# Minibinder interface review: a Cytophagales PAS domain

The target is a PAS domain-containing protein from Cytophagales, possibly a single domain of it.

Target sequence: MQEYAISLPREDVRLLEALAMEKGWRHSWNFEEKIFRQKKTILVTDTNQQIVFASNSLYEMAGYFPTEVLGKTPHLFQGPETSTEVKAHIRNAIVQQQPFTGTLTNYKKNKSLYNCSIEGFPVFNKKGELMNYIAFETALP

The site runs along the target's N-terminal helix and onto an adjoining surface of strands, loops and short helices. The starting binder, an 80-residue helical protein, meets it mainly through helices 1 and 3.

Starting binder: DPRARRLRELSDELLRLIEAGDKRGATRTLREVLDLAQRIADEYDHSDPEIAAAYRGIRAAYRYILAGLSLSDVPDDAAQ

All structures and effects here come from modelling: they are plausible predictions that no experiment has checked. Each variant is built on and compared with the incumbent, the best design so far.

## Helix 3 and the flanking surface

E50P/A54Q renders the binder more potent, by prediction. Proline gives up a hydrogen bond to target Y59 but still rests against F65. A54 reached only target L8, whereas glutamine also lies against N56 and F65 and hydrogen-bonds to the N56 backbone. That reach may explain the gain, though neither mutation is tested alone. Both enter the incumbent.

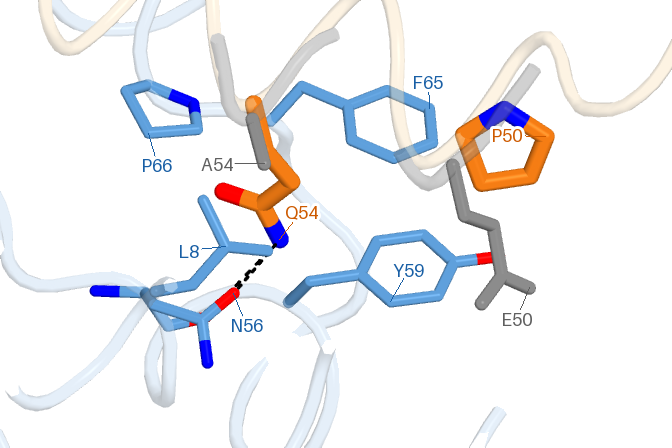
A54Q and E50P near target L8, N56, Y59 and F65, with old side chains gray, new ones orange and target residues blue. Throughout, dashed lines are the polar contacts of just the one model drawn; some don't hold up in repeat predictions, and the text doesn't count them.

Under Q54E/Y62K, predicted binding is far worse, and the model finds no reliable arrangement for the complex. Glutamate lacks the amide that can donate a hydrogen bond to target N56, and lysine puts a charge where a ring covered target L15. Either could be responsible.

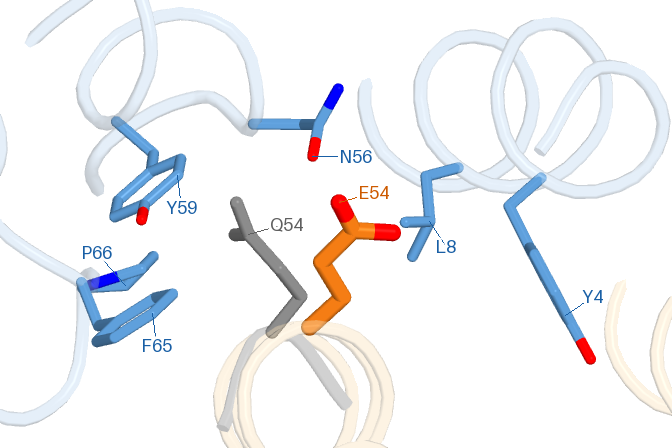
Q54E, overlaid on the incumbent's pose, near target L8, N56 and F65.

Our model suggests that Y62F/L69N greatly hinders recognition, again leaving the binder's placement uncertain. Phenylalanine keeps the ring that met target L15 but lacks the hydroxyl, while asparagine replaces the leucine lying along target E22. Their effects cannot be separated.

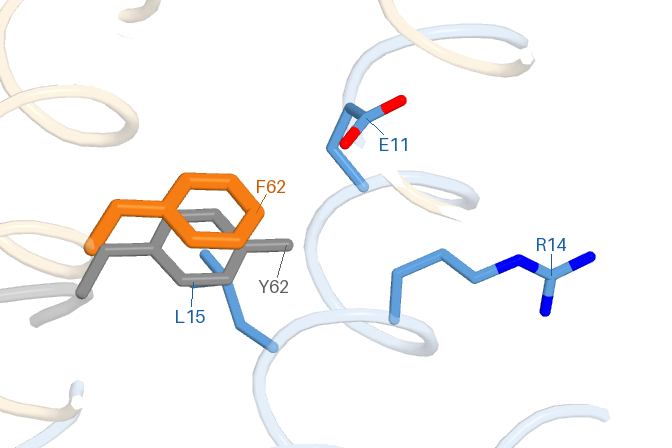
Y62F beside target E11, R14 and L15.

## Along the target's N-terminal helix

Predicted binding verdict for S11E: greatly worsened. The binder's serine hydrogen-bonds to target E11. Glutamate still touches target R14, but it replaces that bond with two neighbouring negative charges, which probably repel. Binder Q54 also loses its bond to target N56.

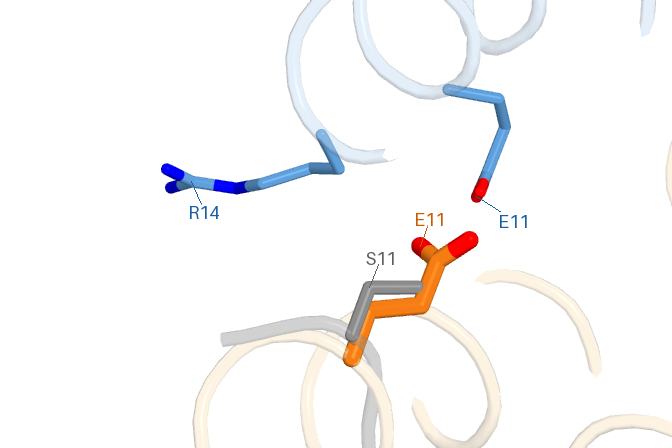
S11E facing target E11 and R14.

R8A/Y44F is a probable improvement in binding. By now binder R8 only grazes target S7, E11 and R14, so alanine sacrifices little. Phenylalanine sits against target Y4 as tyrosine did. The contacts do not explain the gain, and both mutations are carried forward.

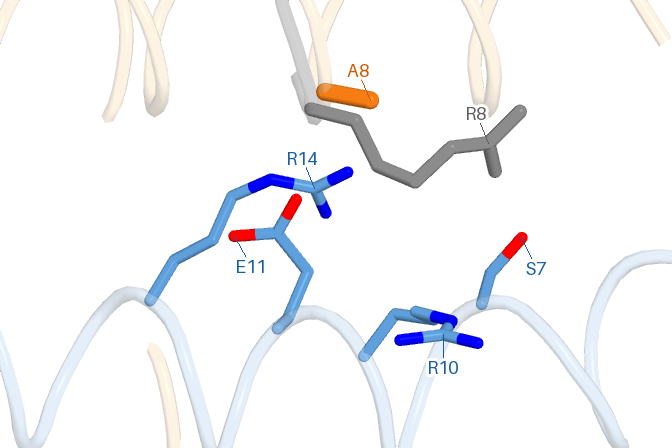
R8A near target S7, R10, E11 and R14.

## The middle of helix 3 and the interface margins

Engineered into the incumbent, P50R/G57F loosens predicted binding sharply. Arginine gains target Y59 and a salt bridge to E60. Phenylalanine presses on target F53, P66, T67 and L70, where glycine made little contact. However, binder Q54 loses its hold on target F65 and the N56 backbone, so the added bulk may be displacing the helix.

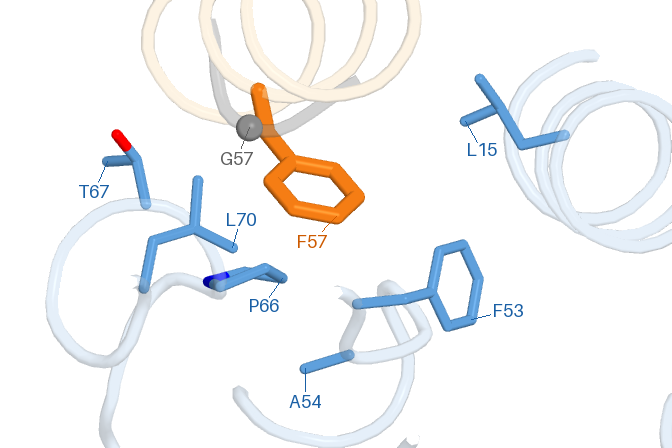
G57F among target F53, P66, T67 and L70.

Y62V renders the binder far less potent in the model. Tyrosine lies against target L15, which the short, branched valine hardly reaches, and binder Q54's bond to target N56 disappears. This single mutation shows that position 62 matters in its own right.

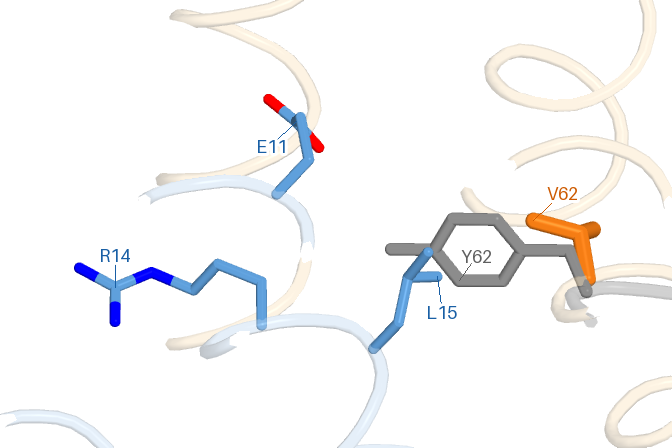
Y62V near target E11, R14 and L15.

Under E19R/L71E, predicted binding is essentially unaffected. Arginine makes fuller contact with target M21 than glutamate did, while position 71 stays off the target. Binder Q54's bond to target N56 is lost here too, so its loss alone need not be costly. The incumbent stands.

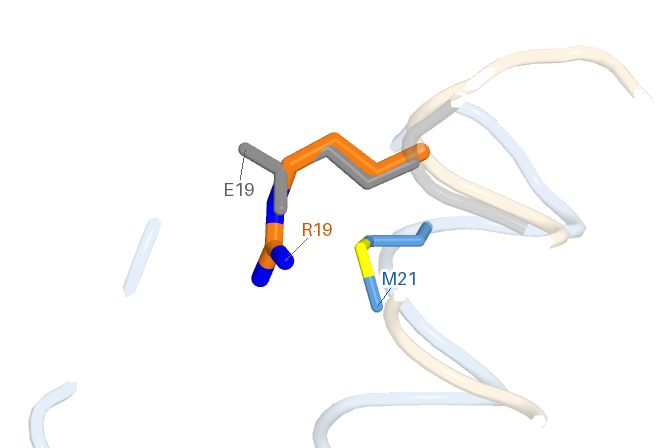
E19R beside target M21.

Our model suggests that F44V has little effect on recognition. Valine still meets target Y4, and binder I40 and E43 join it there, perhaps compensating for the missing ring. An aromatic side chain appears optional, though the incumbent keeps F44.

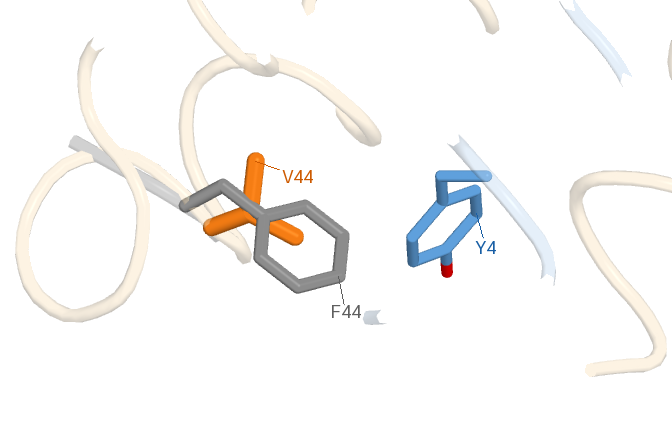
F44V beside target Y4.

## Side chains facing the target helix

Predicted binding verdict for L15R: worsened. The binder's leucine spans target R14, E17, A18 and M21. Arginine forms a salt bridge with E17 and keeps M21, but lets go of R14 and A18. An exposed ion pair apparently does not repay the lost nonpolar cover.

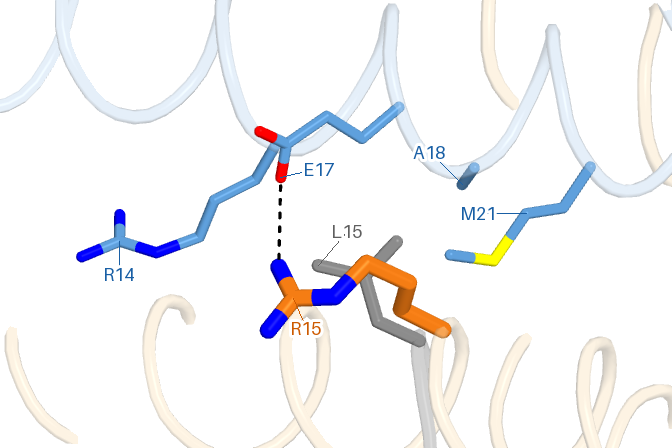
L15R against target R14, E17, A18 and M21.

Y62L is a probable impairment of binding, and a large one. Leucine still contacts target L15, although binder A61 loses that residue and binder I51 loses target Y4. With valine also failing, nonpolar contact seems insufficient at 62. Tyrosine's shape, its hydroxyl or both may matter.

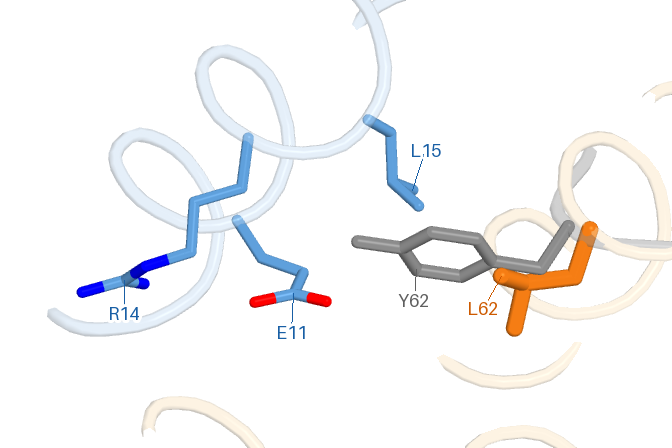
Y62L near target E11, R14 and L15.

Engineered into the incumbent, L7Y/F44R greatly loosens predicted binding. Tyrosine adds a hydrogen bond to target E11, while arginine leaves target Y4 for a salt bridge with E3. Binder D1 and Y55 also lose their grip on Y4, and Q54 its bond to N56. Uncovering Y4 is a plausible cause, but the bulkier residue at 7 could equally contribute.

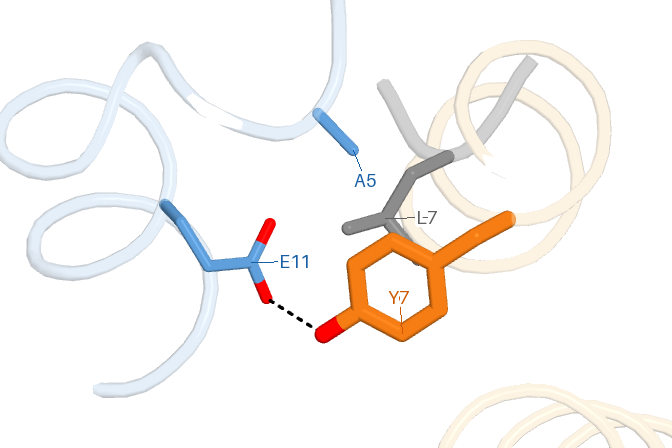
L7Y near target A5 and E11.

I18L renders the binder more potent, according to the model. Both side chains lie against target A18 and M21, so the contacts offer no explanation. Leucine generally suits helices better than isoleucine and may fit this patch more comfortably. It joins the incumbent.

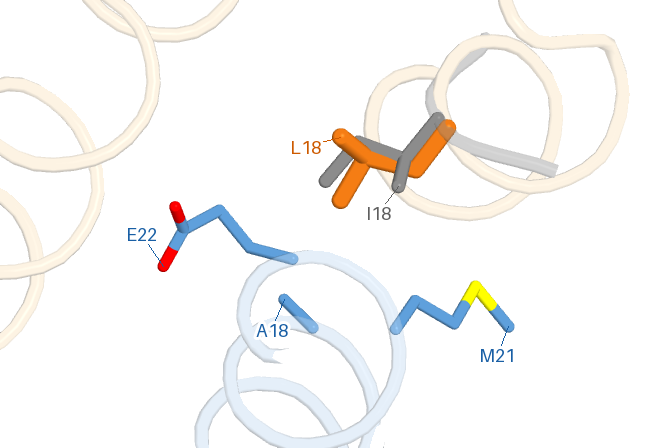
I18L against target A18, M21 and E22.

Under S11D/Y64F, predicted binding is far worse, with no dependable model of the complex. Aspartate brings a negative charge to the serine position facing target E11, echoing S11E. Phenylalanine keeps the ring that lay on target L19, K23 and V52 but cannot supply tyrosine's hydrogen bond to N132. Its share of the damage is unknown.

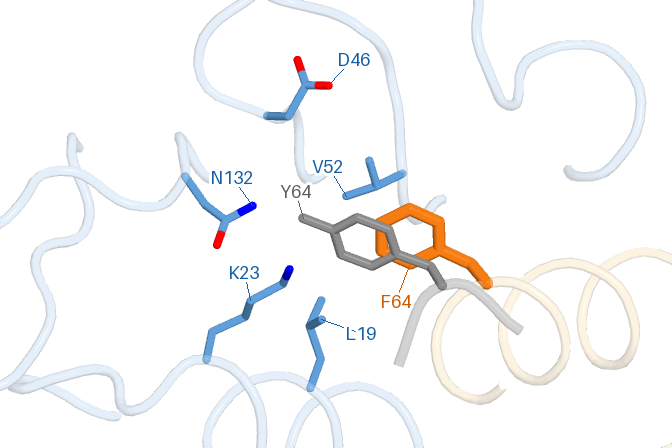
Y64F near target L19, K23, V52 and N132.

## Helices 2 and 3

Our model suggests that I51L/A52S leaves recognition about the same. Leucine keeps target Y4 and adds A5, while position 52 has no lasting contact either way. Binder Y55 shifts its hydrogen bond from target S7 to the Y4 backbone. Neither mutation is kept.

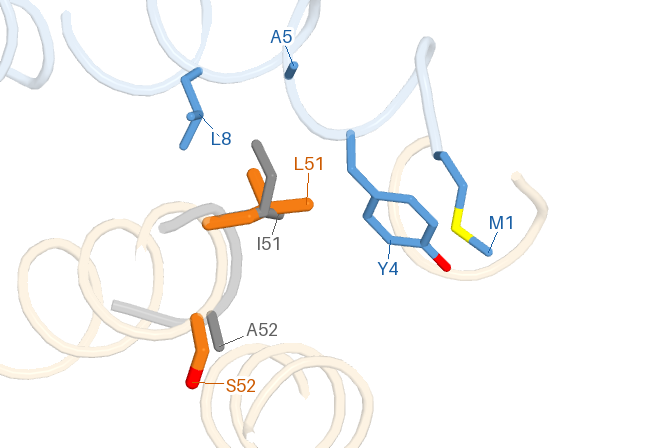
I51L and A52S with target M1, Y4, A5 and L8.

Predicted binding verdict for R24K/V33I: steady. Both are conservative changes in helix 2, and neither position engages the target before or after. The incumbent is unchanged.

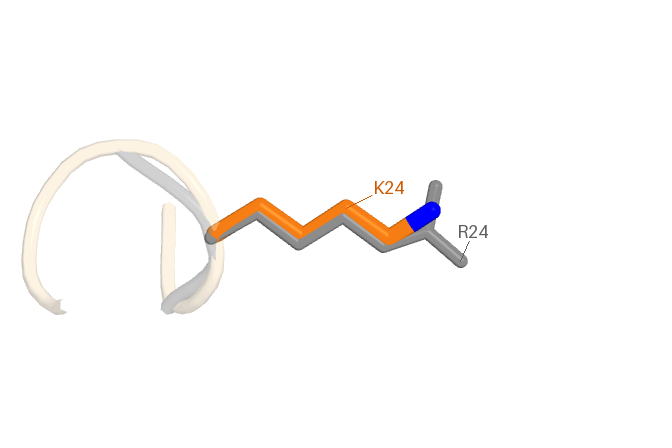
R24K, with no target residue close enough to draw.

A61I/L69V is a probable impairment of binding. Isoleucine extends beyond target L15 to F53 and L70, but valine loses the side-chain contact and backbone hydrogen bond that L69 made with target E22. Binder S11, L18 and Q54 also lose interactions. Crowding at 61, the loss at 69 or both could account for this.

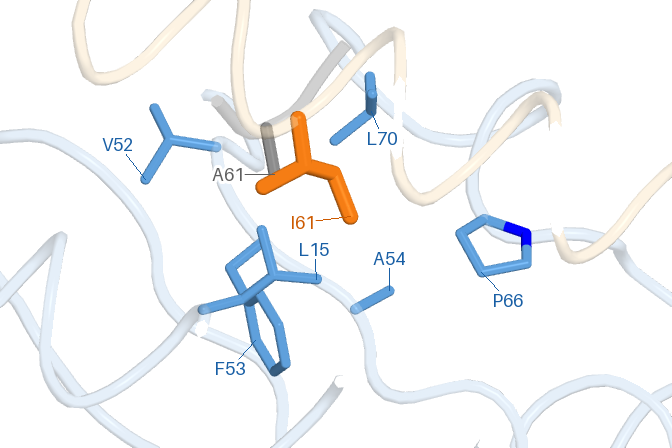
A61I near target L15, F53 and L70.

## The resulting design

The best design carries R8A/I18L/Y44F/E50P/A54Q. It is predicted to bind far better than the start, through a confidently modelled interface.

Final binder: DPRARRLAELSDELLRLLEAGDKRGATRTLREVLDLAQRIADEFDHSDPPIAAQYRGIRAAYRYILAGLSLSDVPDDAAQ

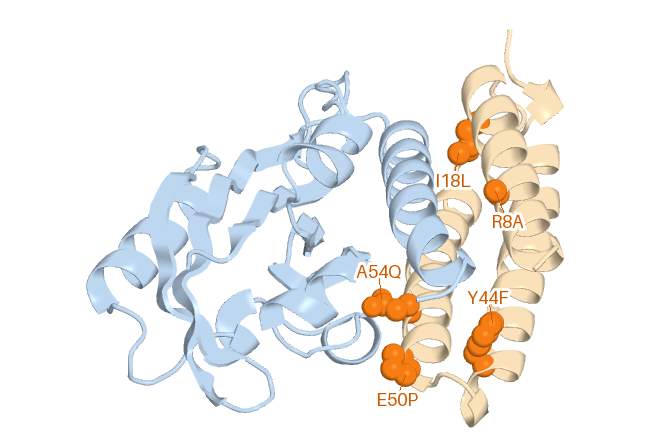
The final complex, with the target pale blue, the binder pale orange and side chains that differ from the start as orange spheres.

## What this target wants

The predictions favor nonpolar cover along the target's N-terminal helix. Binder I40, F44, I51 and Y55 surround target Y4, with valine acceptable at 44 and leucine apparently so at 51. Binder I58, A61 and Y62 cover target L15, and leucines at binder positions 15 and 18 suit target A18 and M21.

Target E11 appears to prefer neutral hydrogen-bonding partners. Binder S11 is one, and in the final model Y62 is another, which may explain why every variant replacing that tyrosine fares poorly. On the flanking surface, the predictions favor P50 together with Q54, near target F65 and N56. Binder Y64 and L69 are worth retaining at the helix's far end, though neither is tested alone.

The models argue against an acidic residue at binder position 11 and against trading nonpolar cover for a salt bridge. Extra bulk at 57 or 61 also looks risky, although the evidence comes only from paired mutations. Binder positions 19, 24, 33, 52 and 71 appear to tolerate the substitutions tried, with no predicted gain.